Biochemist: The target is the molybdopterin synthase sulfur carrier subunit from Bacillales: MNKILFFAHLRDEVGEESVQLEVAGKTVAEVKAIVAEQYKVAKLDTAMTAINEEFAPNEEVIQDGDVIALIPPVSGG

The starting minibinder is: SDDDDDDDDDSRRRRRIQRKFRKVLVLMIRLREGLKNPDRGVLELFDEAKDILEELLGDPDARPKADIFFDIVDDLQREFEARLARAAAQ

A model of the two together, with the target as the first chain:
Amino acid sequence: MNKILFFAHLRDEVGEESVQLEVAGKTVAEVKAIVAEQYKVAKLDTAMTAINEEFAPNEEVIQDGDVIALIPPVSGG
Amino acid sequence: SDDDDDDDDDSRRRRRIQRKFRKVLVLMIRLREGLKNPDRGVLELFDEAKDILEELLGDPDARPKADIFFDIVDDLQREFEARLARAAAQ
């Protein structure tokens, strides 16, 4: 079980400040795709991601108990 | 590059910027948790985060990301102050 934290407008788009998902063994990219589909959030692939308070790339693999933070991307300016 | 000092300086500068953003990230997560039990001790963490972000805003390479993080911290601070005021009124 993993806790996913949403920052800024992502909280409004998801409708929750955080959620819990079973995503251990998936990559950050896969988690973003799952969240985007489940909560109807557009374009999470470019979101900044942290795992346990460290910035992580899309290729990083999630471990059980990891806390994942999703932060809006820079490309919006 | 024939002036390797510039390359080394850019690498050190980029690492310093990355370290500052990581510290802001840690503070943002702690501040977000602080909303659950607002107390005045958390106010210092907002000041710390904003001080770091003001340094980052002065760097053109960091400024776009720093703007986003600053807005996040500023929104959290307003939410925290509102919750702190509600707790004091009860």

Structural biologist: Every structure here, and every gain, loss or tie, is computed rather than measured.

Biochemist: Take I29N, P64W and E79Y. Binder I29, in helix 1, contacts target F7 and E53; in helix 3, P64 grazes target V74 and E79 salt-bridges target R11. Should this mutant bind worse?

Structural biologist: Yes, far worse, with no reliable placement predicted. Polar asparagine may suit F7 poorly, but any of the edits could be responsible.

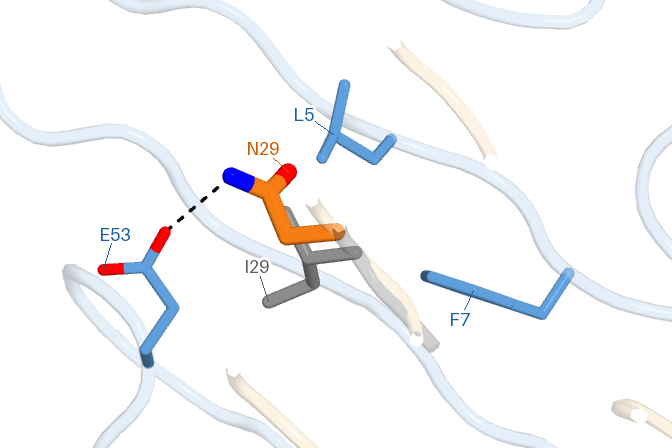
I29N near target L5, F7 and E53, with old side chains gray, new ones orange and target residues blue. Here and below, any dashes link polar atoms that lie close in one sampled model; only those that persist from model to model count as bonds in the text.

Biochemist: V26F, P64K, I72M and E79R: gain, loss or wash? V26, in helix 1, touches target E53, and I72, in helix 3, skims target F7, A8, I71 and P72.

Structural biologist: A large predicted loss. M72 fits closer against target F7, A8 and I71, while F26 and K64 add nothing. R79 pairs with target E17 but brings positive charge beside target R11, a possible cost.

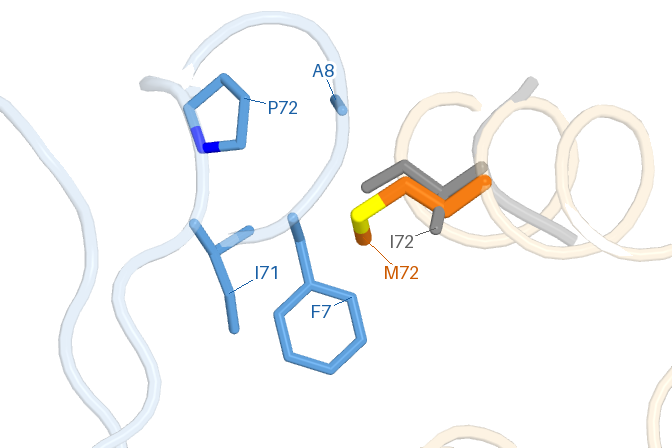
I72M near target F7, A8, I71 and P72.

Biochemist: Is L25I with I29A, P64F and R83L an upgrade? L25, in helix 1, rests against target A50, E53, E54 and F55; R83, in helix 3, salt-bridges target E17.

Structural biologist: No, a predicted downgrade. I25 loses target E54, A29 only brushes target F7, and F64 and L83 make no lasting contact. Thinner packing along helix 1 may contribute.

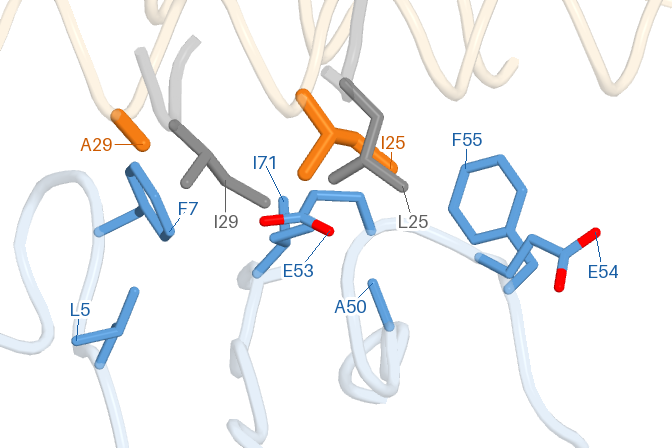
L25I and I29A near target F7, A50, E53, E54 and F55.

Biochemist: E79Q alone removes the charge that pairs with target R11 and sits near target E17. Should it bind worse?

Structural biologist: No, about the same in the prediction, so we keep the parent sequence. Q79 just grazes R11. Perhaps losing the attraction is offset by relieving the repulsion from E17.

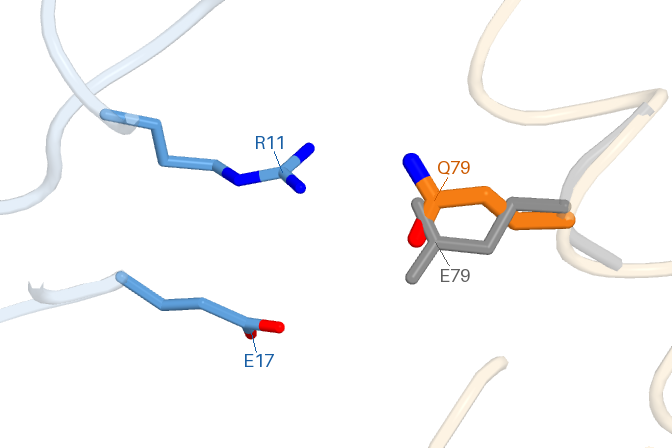
E79Q near target R11 and E17.

Biochemist: Quick check on I68H, where helix 3 leans on target V74: gain, loss or wash?

Structural biologist: A predicted gain, and this becomes the parent sequence. H68 lies against target P72, P73 and V74 and hydrogen-bonds to the backbone of both prolines. Their carbonyls can accept bonds that isoleucine cannot donate, which probably explains it.

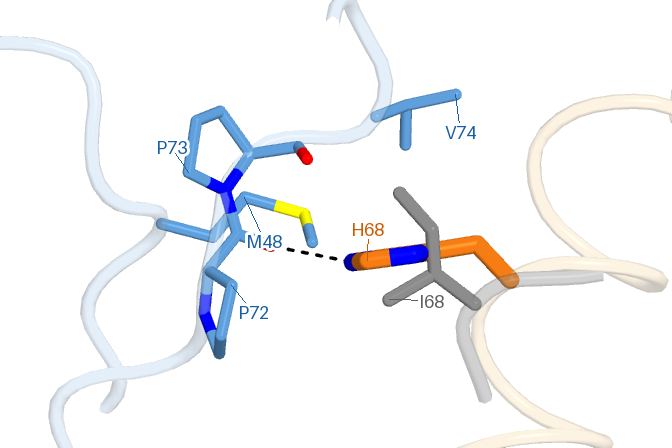
I68H near target P72, P73 and V74.

Biochemist: Is L25I with V26Y, K65I and H68F an upgrade? K65, in helix 3, now touches target V74, beside H68's hold on that loop.

Structural biologist: No, it is modelled as a downgrade. F68 keeps only target P72 and loses the hydrogen bonds, suggesting that a ring alone is insufficient. However, I25 also loses target E54. Y26 stays on target E53, and I65 shifts to target M48.

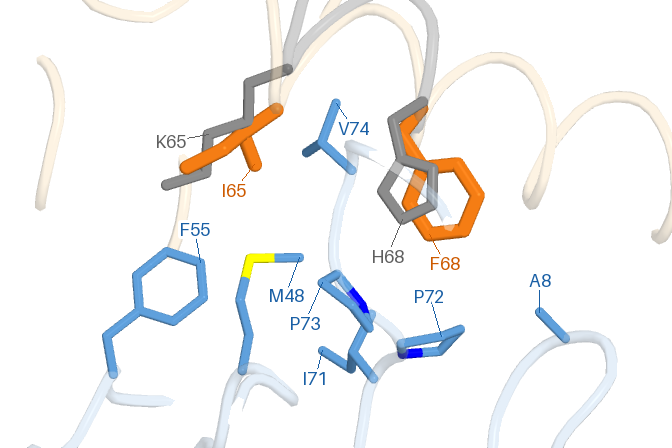
H68F and K65I near target M48, P72, P73 and V74.

Biochemist: Should V26A, E33Q and N37D weaken binding? E33, in helix 1, salt-bridges target K3 and touches target L5; loop residue N37 has no regular partner.

Structural biologist: No, they are predicted to tie, and we leave them behind. A26 still reaches target E53, Q33 keeps L5, and D37 stays clear. The K3 salt bridge looks dispensable.

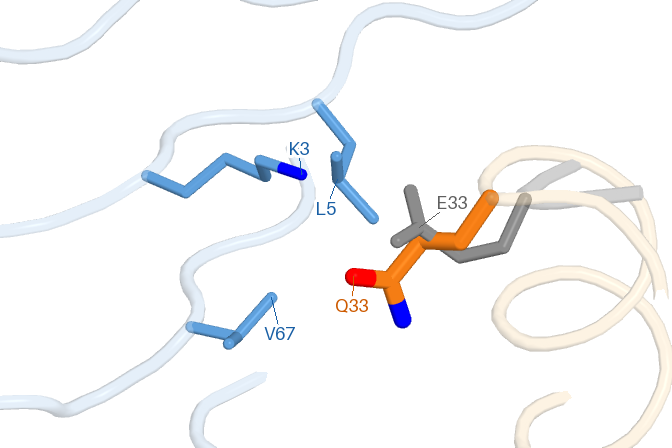
E33Q near target K3, L5 and V67.

Biochemist: K65R, beside target V74: gain, loss or wash?

Structural biologist: A computed wash, so K65 stays. Arginine offers a similarly long, positive side chain and makes the same contact.

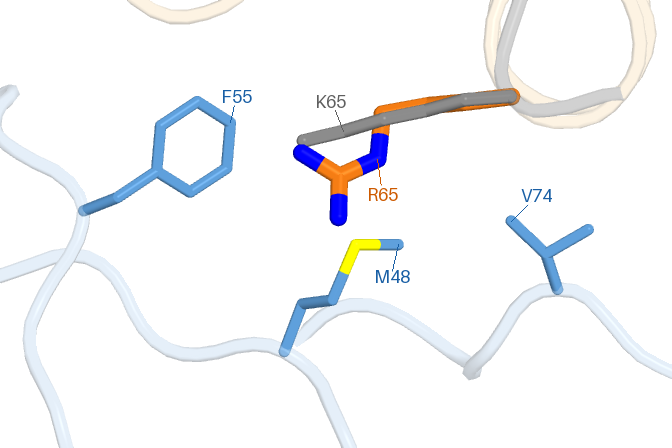
K65R near target M48, F55 and V74.

Biochemist: Is M28Q with H68F and R83I an upgrade? M28, in helix 1, meets target F7; the others hold the target's proline loop and E17.

Structural biologist: No, a steep predicted downgrade, without a trustworthy pose. Nonpolar packing, hydrogen bonds and a salt bridge are all at risk, and I can't separate their effects.

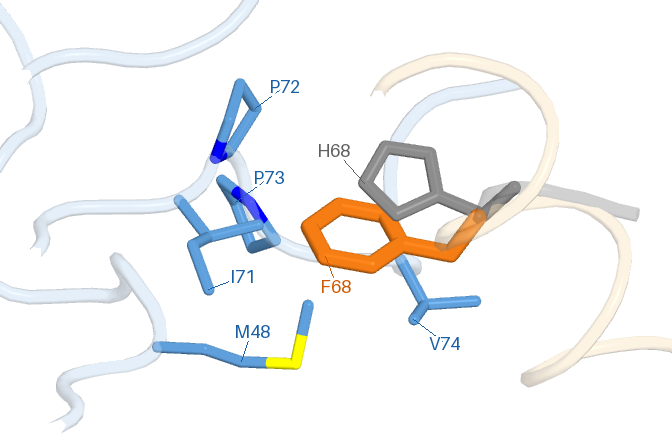
H68F laid onto the earlier pose, near target P72, P73 and V74.

Biochemist: Should F21V, V26K, M28L and I29Y bind worse? In helix 1, F21 skims target F55, and I29 now touches target F7, E53 and A69.

Structural biologist: Yes, far worse by prediction. V21 sits against F55, K26 salt-bridges E53, and Y29 reaches target L5 and A50. Yet Y29 leaves F7, L28 hardly meets it, and binder E33 loses its partners. Uncovering F7 may outweigh the additions.

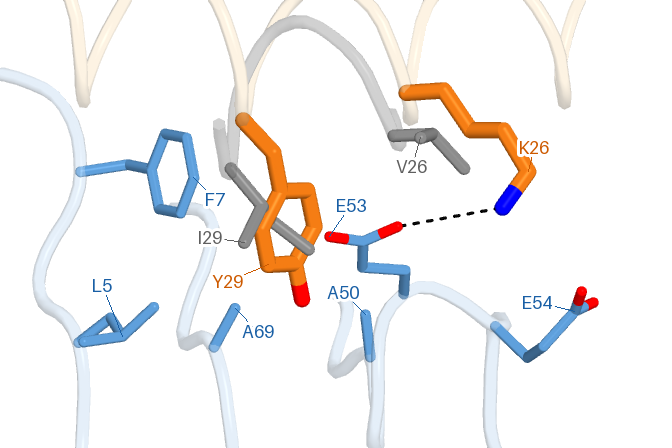
I29Y and V26K near target L5, F7, A50, E53 and A69.

Biochemist: M28R, F69L, E79D and R83K: gain, loss or wash? F69, in helix 3, lies on target M48 and F55; the others face target F7, R11 and E17.

Structural biologist: A heavy computed loss, with the placement uncertain. Charge beside F7 and less coverage of the nonpolar M48 and F55 are both plausible causes.

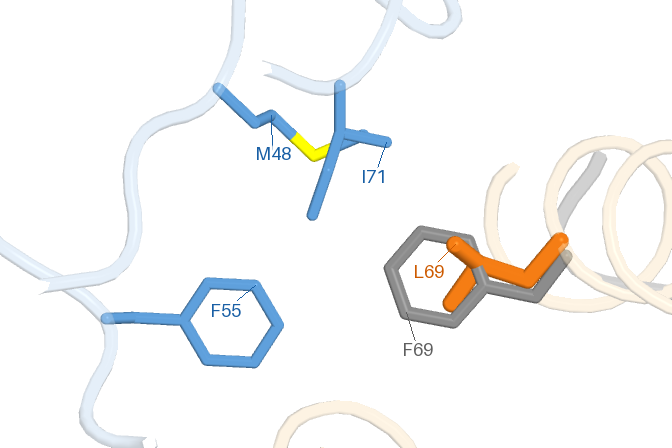
F69L laid onto the earlier pose, near target M48, F55 and I71.

Biochemist: Is L25P with E33Y, L76F and E79Q an upgrade? L25 covers the patch around target F55, E33 meets target K3 and L5, and L76, in helix 3, has no lasting contact.

Structural biologist: No, a major predicted downgrade, and no dependable complex emerges. Proline lacks the backbone NH a helix needs, so it may distort helix 1, though it isn't tested alone.

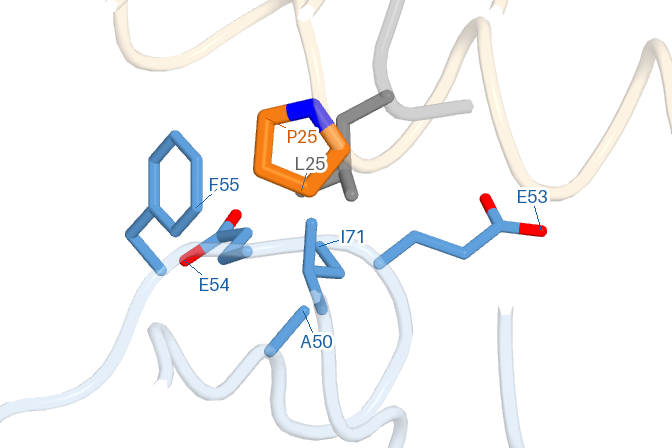
L25P near target A50, E53, E54 and F55.

Biochemist: Should Q18M, E33Q and L57M bind worse? Q18, in helix 1, and L57, in helix 2, don't regularly touch the target, while E33 pairs with target K3.

Structural biologist: No, they should bind better according to the prediction, and all three join the parent sequence. Q33 keeps target L5 without the salt bridge, and neither methionine engages the target. The contacts don't explain this gain.

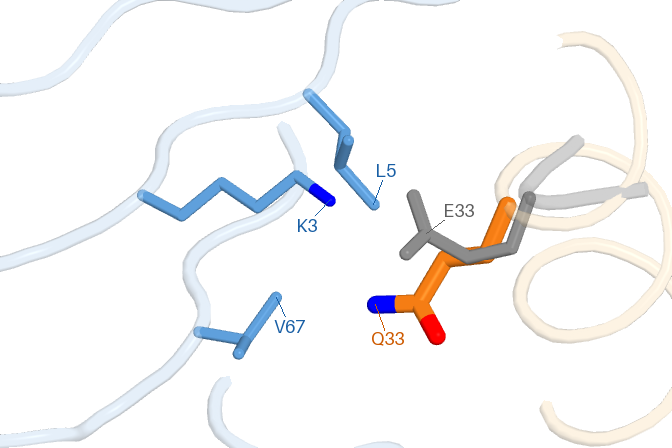
E33Q near target K3, L5 and V67.

Biochemist: I29A, L35F, I72A and E79K: gain, loss or wash? Both isoleucines contact target F7, L35 in helix 1 brushes target E17, and E79 grazes target R11.

Structural biologist: A large modelled loss, with no credible pose. Two alanines may leave F7 poorly covered, and lysine could repel R11.

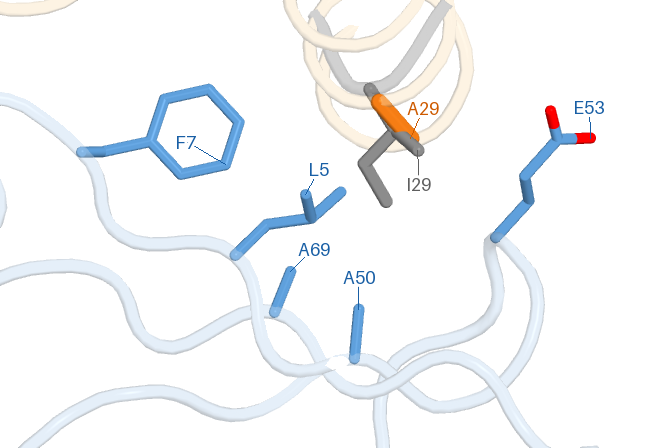
I29A laid onto the earlier pose, near target F7, E53 and A69.

Biochemist: Is D3E with D10E, R32A and I72V an upgrade? D3, in the opening loop, and D10, in helix 1, lack target partners. R32, in helix 1, touches target L5, F7 and R11 and hydrogen-bonds to the backbone of target F6 and E17.

Structural biologist: Yes, a predicted upgrade, and all four enter the parent sequence. A32 and V72 both retain F7, and the glutamates stay clear. Binder M28 gains target I71 and R22 regains its salt bridge to target E54, though I29 leaves F7. Removing arginine from beside R11 may repay the lost hydrogen bonds, but that edit isn't isolated.

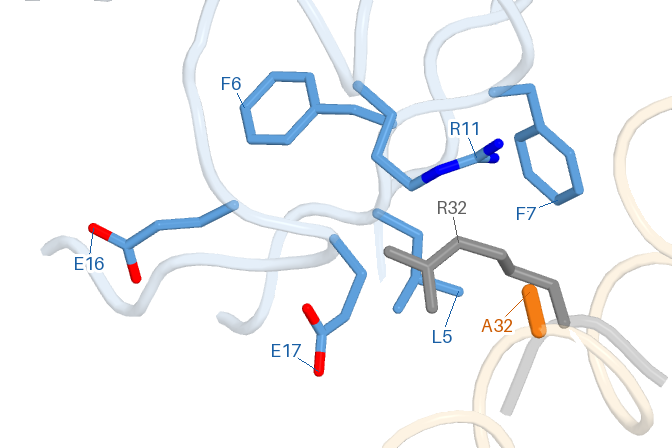
R32A near target L5, F6, F7, R11 and E17.

Biochemist: Should K36E, H68L, F69A and R83Y bind worse? Loop residue K36 and R83 both meet target E17, while H68 and F69 hold the target's proline loop, M48 and F55.

Structural biologist: Yes, the prediction is far worse and the docking unreliable. Leucine cannot replace histidine's hydrogen bonds, alanine covers little, and glutamate could repel E17; any might matter.

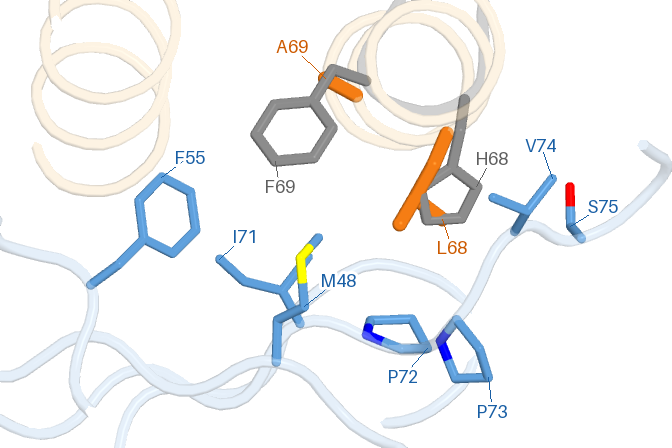
H68L and F69A near target M48, F55, P72, P73 and V74.

Biochemist: L25E, R30H, K36M and F69A: gain, loss or wash? R30, in helix 1, salt-bridges target E53, and L25 and F69 share target F55.

Structural biologist: A severe predicted loss, with no convincing arrangement. E25 would put negative charge beside target E53 and E54 while A69 uncovers F55, a likely poor combination.

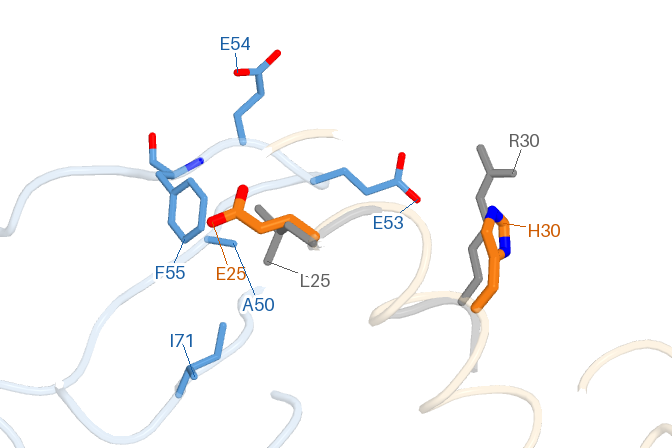
L25E and R30H laid onto the earlier pose, near target E53, E54 and F55.

Biochemist: Is K65L with E79V and R83A an upgrade? These helix 3 residues contact target V74, R11 and E17, respectively.

Structural biologist: No, more of a predicted sidegrade, so the parent sequence stands. L65 adds target M48, V79 skims R11, and A83 loses its salt bridge. These positions seem tolerant, or the effects cancel.

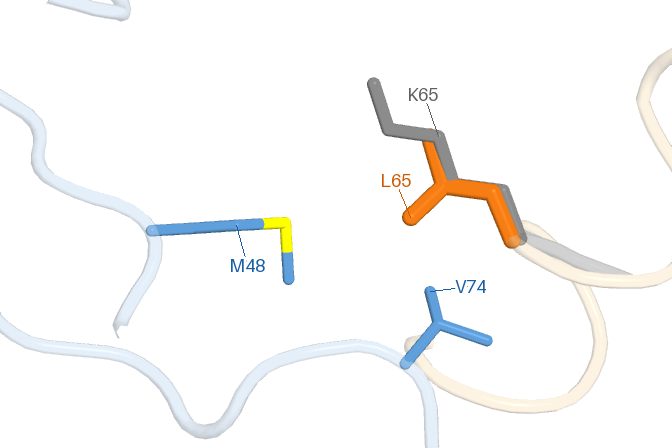
K65L near target M48 and V74.

Biochemist: Which design comes out best overall?

Structural biologist: The one carrying D3E, D10E, Q18M, R32A, E33Q, L57M, I68H and I72V, predicted to be far better than the start, with a confidently modelled interface: SDEDDDDDDESRRRRRIMRKFRKVLVLMIRLAQGLKNPDRGVLELFDEAKDILEELMGDPDARPKADHFFDVVDDLQREFEARLARAAAQ

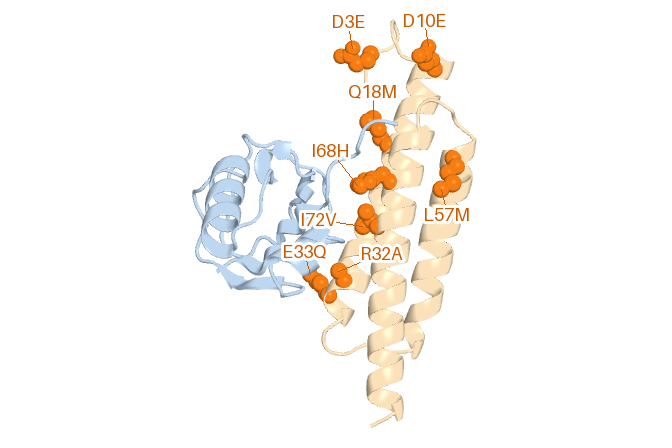
The final complex, with the target pale blue, the binder pale orange and changed side chains as orange spheres.

Biochemist: So what does this target want from a binder?

Structural biologist: The predictions favor nonpolar coverage by helices 1 and 3: binder L25 and F69 around target F55 and M48, M28 and V72 against target F7, and I29 by target A69. The best-isolated lesson is histidine at binder position 68, hydrogen-bonding to the target backbone at P72 and P73. Binder R22 and R30 complement target E54 and E53, and D75 pairs with target R11.

Small or neutral residues are accepted at binder positions 32 and 33, while 65, 79 and 83 tolerate some variation. Mostly on evidence from combined edits, the predictions disfavor proline at 25, polar or charged residues at 25, 28 and 29, shrinking 29 or 69, losing the hydrogen-bond donor at 68, and positive charge beside target R11.